The target is NADH dehydrogenase [ubiquinone] 1 alpha subcomplex assembly factor 3, from Amniota.

Target sequence: MFIEGYSTRGFTISGDVVVGPCAILPRSILQWNVGSHRDISHESLSLFRLLEPQIEILVLGTGDRVERLHPATLKQMRECGIAVEVQDTANACATFNFLMNERRMVAAGLIPPRGTYGV

Starting nanobody (VHH), numbered sequentially along the chain: QVQLQESGGGLVQPGGSLRLSCAASGFTISAYLMSWVRQAPGEGREWVSSIGALYGSTYYADSVKGRFTIARDNVKNTLYLLMDSLKSDDTAVYYCARGPFYGKHKDTIYWGQGTQVTVSS

Folding the sequences together gives this model.
Amino acid sequence: MFIEGYSTRGFTISGDVVVGPCAILPRSILQWNVGSHRDISHESLSLFRLLEPQIEILVLGTGDRVERLHPATLKQMRECGIAVEVQDTANACATFNFLMNERRMVAAGLIPPRGTYGV
Amino acid sequence: QVQLQESGGGLVQPGGSLRLSCAASGFTISAYLMSWVRQAPGEGREWVSSIGALYGSTYYADSVKGRFTIARDNVKNTLYLLMDSLKSDDTAVYYCARGPFYGKHKDTIYWGQGTQVTVSS
Repeated sequence: MFIEGYSTRGFTISGDVVVGPCAILPRSILQWNVGSHRDISHESLSLFRLLEPQIEILVLGTGDRVERLHPATLKQMRECGIAVEVQDTANACATFNFLMNERRMVAAGLIPPRGTYGV
Repeated sequence: QVQLQESGGGLVQPGGSLRLSCAASGFTISAYLMSWVRQAPGEGREWVSSIGALYGSTYYADSVKGRFTIARDNVKNTLYLLMDSLKSDDTAVYYCARGPFYGKHKDTIYWGQGTQVTVSS
């Protein structure tokens, strides 16, 4: 799995195009029913907790800026032994690619940026 | 303007210790993944360690695990690298970088002049 690009519309991942928010799993790429960082919850993260084999790291891209998770949601992930790495989406993509290249058990949940960038 | 200023390098004997500092301005370091990267004479850049954004997970290259500790002080907006059990192979210029540290270029960028660490027997 390698993230080739992103835009306000979605992502290009290992030659596949995903429109809108996406979940990158070890063996699949799914549309993710999370429109903004505020939708990140126990329910929206359940697919990551249920993976077999278990992931060690979940990378979350929250759009234009890094955004905090609800404390309870973060706690639930930690109790499952999953480290959560939250960044803006551009940095999250690069971090995911790095962790994959280091052969870590990593998944990602990515929200497209809103799309005013020169930075 | 984003600025990073490294300090704390020096000459040290093998087995010695150093603490490197990176003072950041123009941004809040806890909003970004922060990295230490080093470059030995005549070599490419080598990732050393990173600390994650808000929740502060730490990551280390295999070559430094158990000897180096990355830390930050969010009040002083300063990143640290605590280096113990130094070896001659650790001799390099050490750079502080904001964001991804994978050595594919533009997204893993040091932001200062670096600080020289020399481990000499």

Every structure and binding outcome described here is a computational prediction, not a measurement.

## Variant 1: A31D/I109A

With A31D/I109A, the nanobody is predicted to rank alongside the starting design as a binder. Ala31 in CDR1 only grazes target Val66, and aspartate does the same despite its added charge. Position 109 in CDR3 makes no lasting contact as either isoleucine or alanine. Both sites appear peripheral, and the starting design remains the current lead.

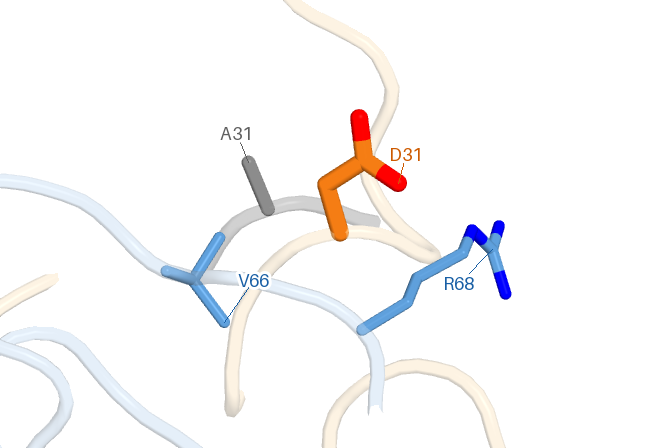
A31D beside target Val66 and Arg68, with the old side chain in gray, the new one in orange and target residues in blue. Here and below, any dashes link polar atoms that lie close in one sampled model; a bond that most other predictions lack is treated as absent in the text.

## Variant 2: Y55I

The Y55I variant is predicted to bind the target far worse than the current lead. Tyr55 in CDR2 hydrogen-bonds to the backbone of target Leu69 and rests against target Leu74 and Val86. With isoleucine, no reliable binding arrangement emerges. This shorter, branched side chain is hydrophobic, but it cannot form the hydrogen bond and probably cannot cover the same surface.

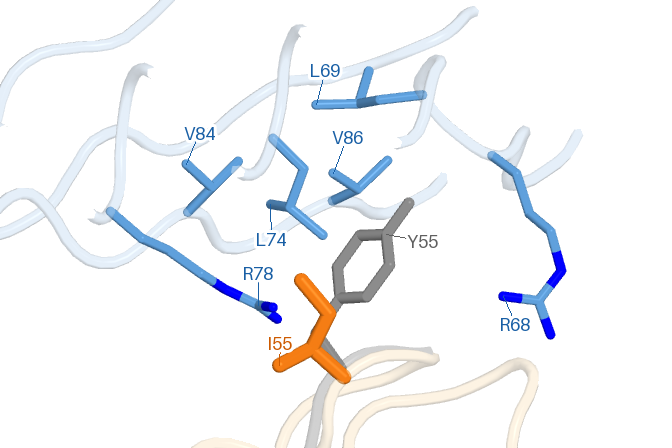
Y55I overlaid on the earlier pose, among target Arg68, Leu69, Leu74, Arg78, Val84 and Val86.

## Variant 3: G52P/F101N

Predicted binding with G52P/F101N worsens sharply. In the current lead, Gly52 in CDR2 brushes target Glu85, while Phe101 in CDR3 lies against Phe98 on a target helix. The variant cannot be placed with confidence. Proline may distort CDR2, and asparagine gives up an aromatic surface, but the two effects cannot be separated here.

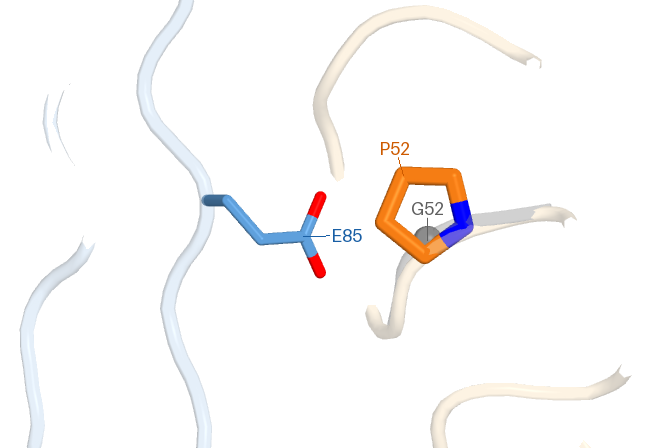
G52P overlaid on the earlier pose, beside target Glu85.

## Variant 4: G52S

With G52S in place, the nanobody is expected to bind much worse. Glycine makes only marginal contact with target Glu85, yet even the small serine side chain leaves the complex without a well-defined geometry. Position 52 may have no spare room, or CDR2 may need a backbone conformation that glycine adopts most easily.

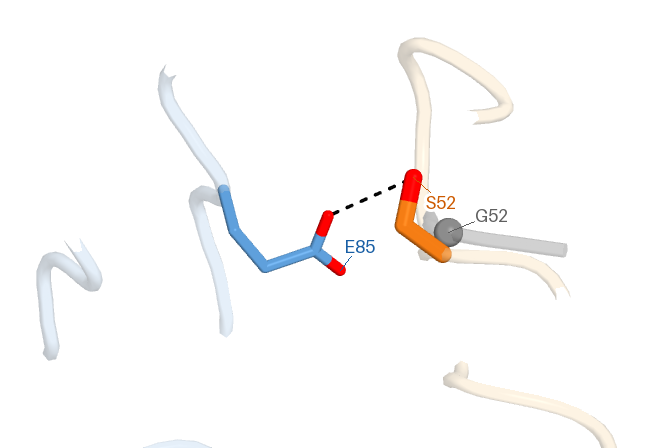
G52S beside target Glu85.

## Variant 5: T108P

With T108P, the nanobody ranks above the current lead in predicted binding. Neither threonine nor proline at this CDR3 position is in stable contact with the target. The gains appear elsewhere, as binder Leu54 now meets target Val86 and binder Tyr59 meets target Leu99. Proline may restrict the loop in a way that seats the nanobody better, although the contacts do not establish this. T108P is carried forward in the current lead.

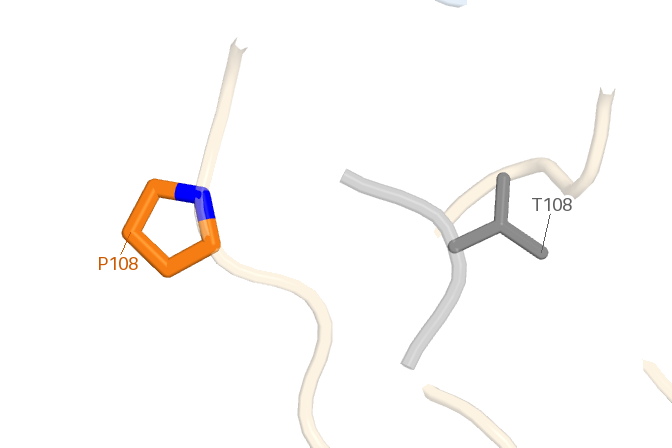
T108P, with the earlier binder overlaid on the new pose and no target residue near enough to be drawn.

## Variant 6: Y55W

The Y55W variant binds far worse in the predictions. The contacts of Tyr55 with target Leu69, Leu74 and Val86 give way to an uncertain placement of the whole nanobody. Aromatic character alone seems insufficient: tryptophan is bulkier, and its ring nitrogen is unlikely to sit where the tyrosine hydroxyl does.

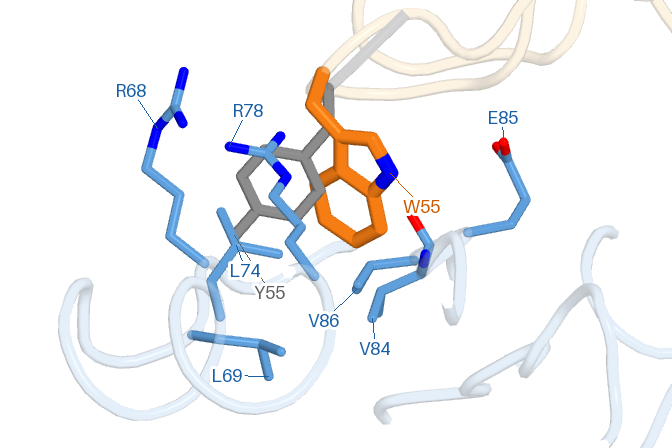
Y55W overlaid on the earlier pose, with target residues including Leu69, Leu74, Arg78 and Val86.

## Variant 7: A53V

Computed binding with A53V falls steeply. Ala53 in CDR2 hydrogen-bonds through its backbone to target Glu85, whereas the valine variant finds no dependable pose. Valine has the same backbone groups, so the likely difficulty is its branched side chain, which could keep the loop from approaching the target strand closely.

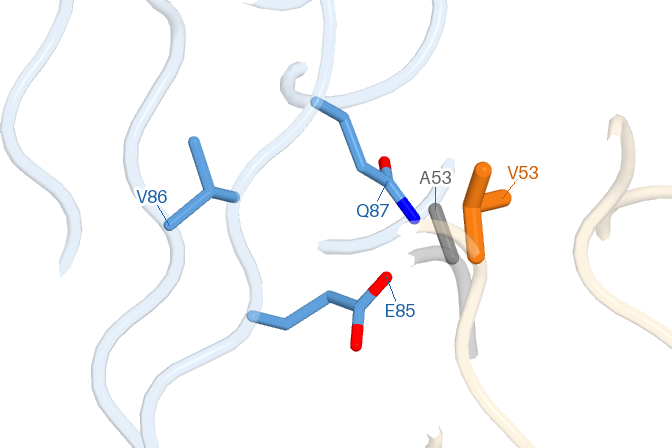
A53V beside target Glu85, Val86 and Gln87.

## Variant 8: Y55M

With Y55M in place, the nanobody is expected to bind much more weakly, and its position on the target becomes unclear. Flexible methionine could in principle adapt to target Leu74 and Val86. However, it offers neither a flat ring nor a hydroxyl for the backbone of target Leu69, which suggests that a long hydrophobic side chain is not enough.

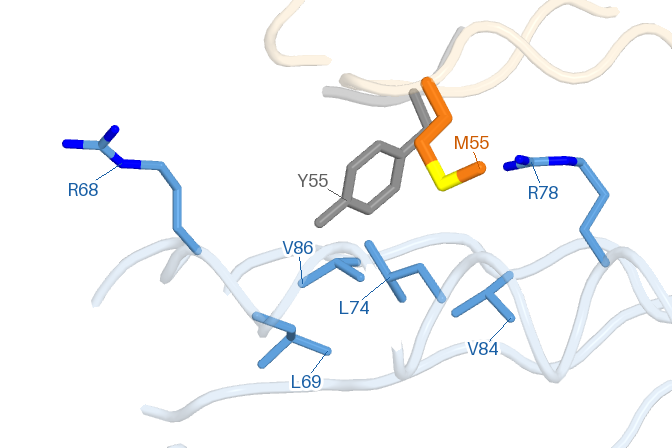
Y55M among target Arg68, Leu69, Leu74, Arg78, Val84 and Val86.

## Variant 9: F101Y/Y102T

With F101Y/Y102T, the nanobody is predicted to outrank the current lead. In that lead, binder Phe101 only skims target Phe98, and Tyr101 does likewise. Binder Tyr102 lies against target Asn97 and Phe98, while the smaller Thr102 retains only Phe98. These contacts do not explain the gain, and neither CDR3 substitution can be credited alone. Both join T108P in the current lead.

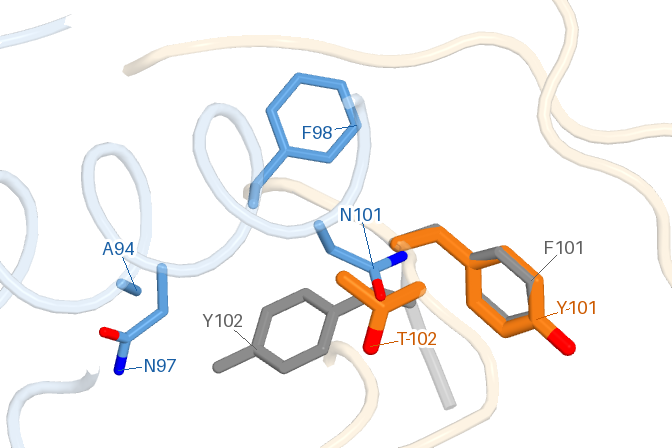
F101Y/Y102T beside target Ala94, Asn97, Phe98 and Asn101.

## Variant 10: A53S/Y101G

The A53S/Y101G variant is modelled as binding far worse. Ser53 keeps its backbone hydrogen bond to target Glu85 and adds hydrogen bonds to that residue and to the backbone of target Val86. Binder Asp107 also gains one to target Tyr6. Gly101, however, loses the light contact with target Phe98, and binder Leu54, Tyr59 and Thr102 lose their packing against target Val86, Leu99 and Phe98, respectively. The new polar bonds apparently fail to compensate, though either substitution could be responsible.

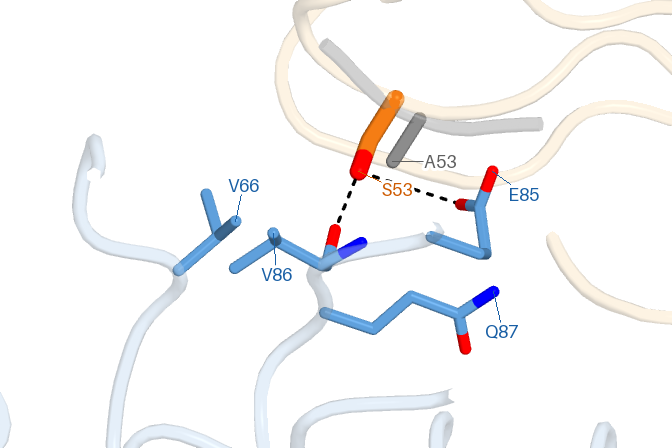
A53S beside target Val66, Glu85, Val86 and Gln87.

## Variant 11: Y55G

Predicted binding with Y55G deteriorates greatly, and no convincing complex is obtained. Glycine removes the entire side chain that links the backbone of target Leu69 to the hydrophobic surface of target Leu74 and Val86. It may also loosen CDR2, although the earlier replacements suggest that losing tyrosine is reason enough.

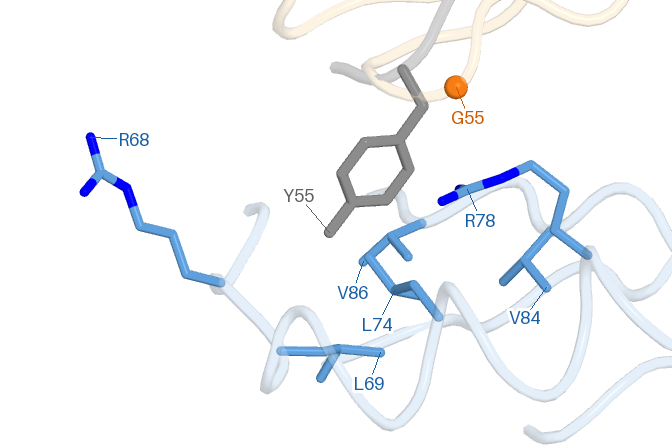
Y55G among target Arg68, Leu69, Leu74, Arg78, Val84 and Val86.

## Variant 12: G52R

With G52R in place, the nanobody is expected to bind far less well. Because Gly52 lies near target Glu85, arginine might seem able to form a salt bridge, but the variant has no trustworthy pose. As with serine, limited space or backbone strain is a plausible cause, and a complementary charge would relieve neither.

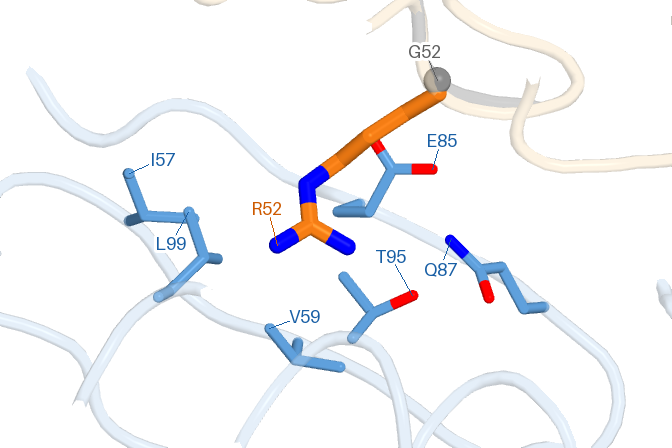
G52R overlaid on the earlier pose, among target Ile57, Val59, Glu85, Gln87, Thr95 and Leu99.

## Variant 13: Y55M/S57L

With Y55M/S57L, the nanobody ranks far below the current lead in predicted binding. Methionine again replaces the tyrosine that engages target Leu69, Leu74 and Val86, while leucine replaces a CDR2 serine in faint contact with target Ala83, Val84 and Glu85. The resulting pose is too uncertain to interpret. Y55M alone is strongly unfavorable in variant 8 and could account for this result, so little can be inferred about Leu57.

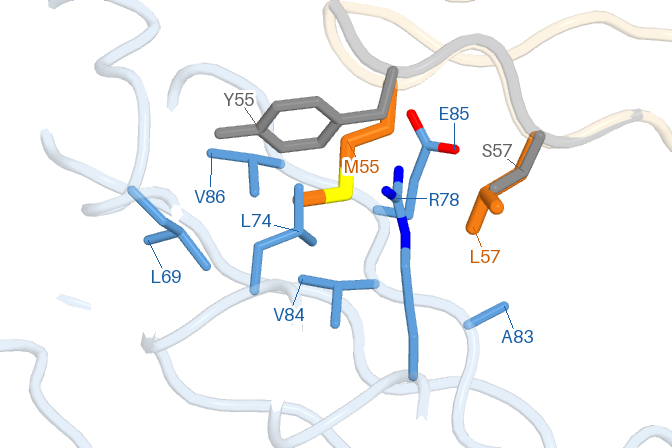
Y55M/S57L overlaid on the earlier pose, with target Leu69, Leu74, Arg78 and Ala83 through Val86.

## Variant 14: L54I/Y55R

The L54I/Y55R variant is predicted to bind much worse and has no settled orientation. In the current lead, Leu54 nestles against target Val66, Arg68 and Val86, and isoleucine moves its branch point toward the backbone. Arginine at position 55 trades the tyrosine ring for a positive charge near hydrophobic target Leu74 and Val86. The other results at position 55 make it the likelier cause, but L54I is not tested alone.

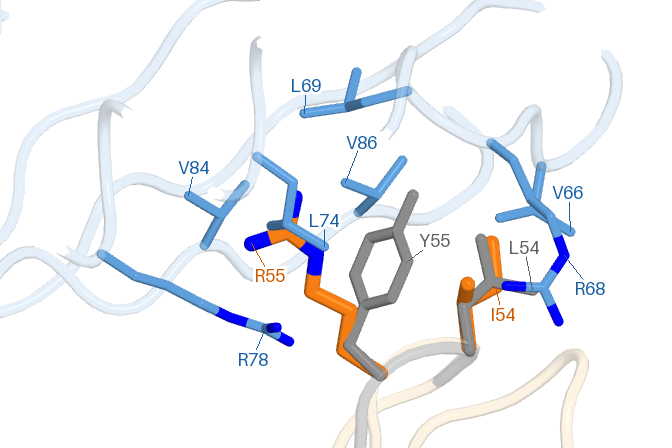
L54I/Y55R overlaid on the earlier pose, with target residues including Val66, Arg68, Leu69, Leu74 and Val86.

## Variant 15: Y32W

Modelled binding with Y32W worsens severely. Tyr32 in CDR1 sits against Asn91 on a target helix, and with tryptophan the nanobody is no longer reliably positioned. The larger ring system may not fit this polar patch, or it may disturb the neighboring binder loops.

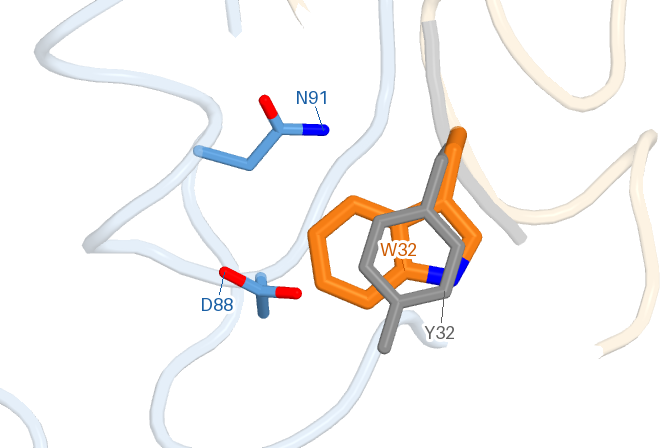
Y32W beside target Asp88 and Asn91.

## Variant 16: G52D

With G52D in place, much weaker binding is expected. The glancing contact of glycine with target Glu85 gives way to a poorly defined complex. Repulsion between the carboxylates could contribute, but neutral serine and positive arginine also fare badly, so the loss of glycine itself is the more consistent explanation.

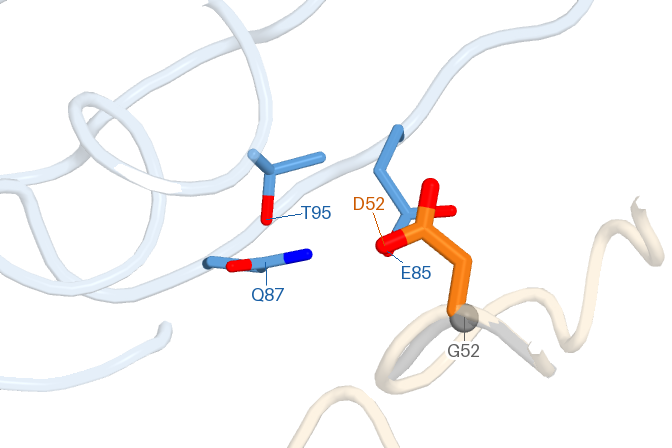
G52D overlaid on the earlier pose, beside target Glu85, Gln87 and Thr95.

## Variant 17: G52Y

With G52Y, the nanobody is predicted to rank far beneath the current lead. Tyrosine introduces a large ring where glycine just reaches target Glu85, and no credible pose results. Small, charged and aromatic replacements thus behave alike, supporting the inference that this position needs the compactness or backbone freedom of glycine.

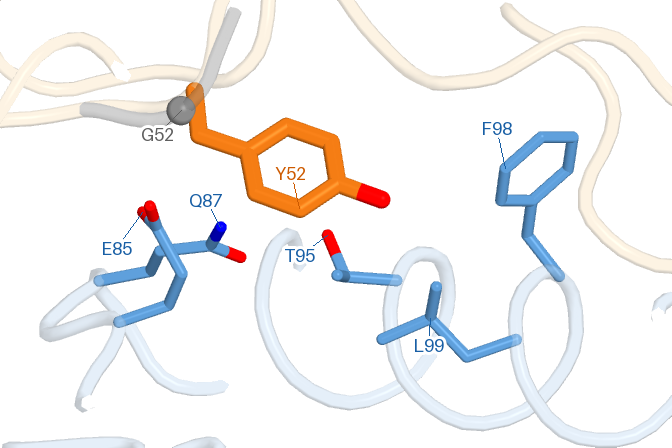
G52Y among target Glu85, Gln87, Thr95, Phe98 and Leu99.

## Variant 18: T102V/K104F

The T102V/K104F variant is computed to bind far worse, with no clear binding mode. In the current lead, Thr102 rests on target Phe98 and Lys104 lightly contacts target Asn101. Valine exchanges the threonine hydroxyl for a methyl group, and phenylalanine replaces a flexible, charged chain with a ring. This part of CDR3 may need some polarity, but the individual contributions are unresolved.

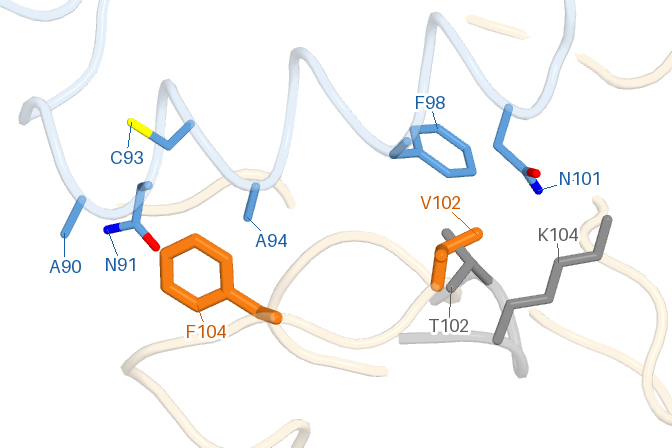
T102V/K104F beside target Ala90, Asn91, Cys93, Ala94, Phe98 and Asn101.

## Variant 19: S57L

Predicted binding with S57L improves greatly. Where Ser57 only grazes target Ala83, Val84 and Glu85, leucine packs against the same stretch of strand. Its larger nonpolar side chain probably fills space that serine leaves open. The contrast with variant 13 points to Y55M as the cause of that decline and shows how a paired substitution can mask a favorable one. S57L is retained in the current lead.

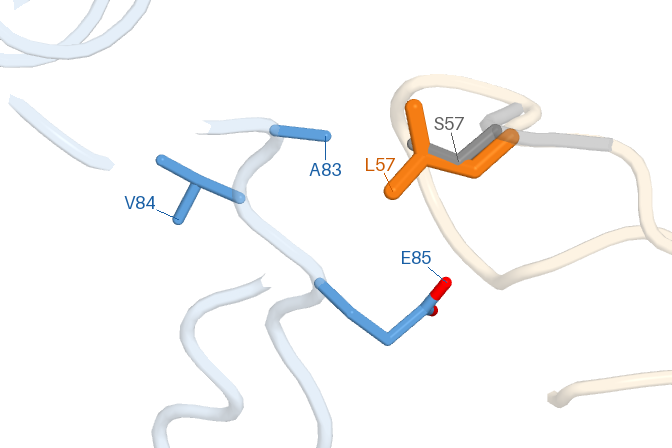
S57L beside target Ala83, Val84 and Glu85.

## The resulting design

The best design overall is variant 19, which carries S57L/F101Y/Y102T/T108P. It is predicted to bind far better than the starting nanobody, and its interface is modelled with confidence.

Final sequence: QVQLQESGGGLVQPGGSLRLSCAASGFTISAYLMSWVRQAPGEGREWVSSIGALYGLTYYADSVKGRFTIARDNVKNTLYLLMDSLKSDDTAVYYCARGPYTGKHKDPIYWGQGTQVTVSS

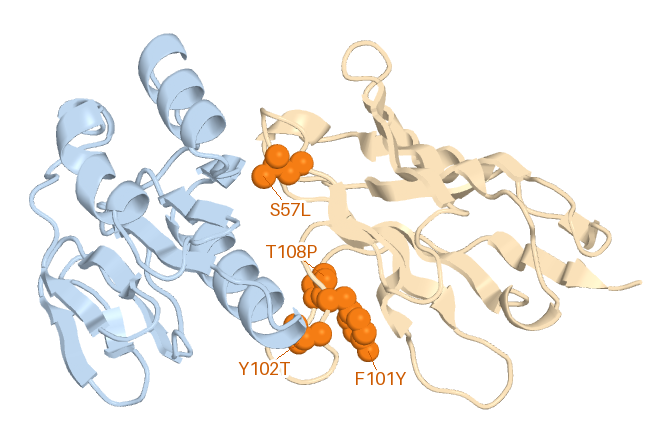
The whole final complex, with the target in pale blue, the binder in pale orange and the side chains of S57L/F101Y/Y102T/T108P as orange spheres.

The predictions favor a binder whose CDR2 fits closely along the target strand from Ala83 to Gln87. On the binder, this means glycine at position 52, a small residue such as alanine at 53 with its backbone bonded to target Glu85, and tyrosine at 55 to reach the backbone of target Leu69 while covering target Leu74 and Val86. Leucine is strongly preferred to serine at position 57. Binder Leu54 extends the packing to target Val66 and Arg68, and binder Tyr59 hydrogen-bonds to target Glu85 while contacting target Leu99.

The helical surface around target Phe98 supports most of the remaining interface. Binder Trp47, Pro100 and Thr102 gather around that ring, while binder Tyr32 meets target Asn91, binder Lys104 hydrogen-bonds to target Asn101 and binder His105 reaches target Phe2 in a loop. Within CDR3, the predictions favor Tyr101 and Thr102 as a pair, together with proline at position 108, outside the contact surface.

The changes to avoid, according to the predictions, are replacing binder Gly52 or Tyr55, enlarging Ala53 to valine or Tyr32 to tryptophan, and making positions 102 and 104 hydrophobic together. Extra hydrogen bonds also appear to be a poor exchange when they come with a loss of packing against target Val86, Phe98 and Leu99.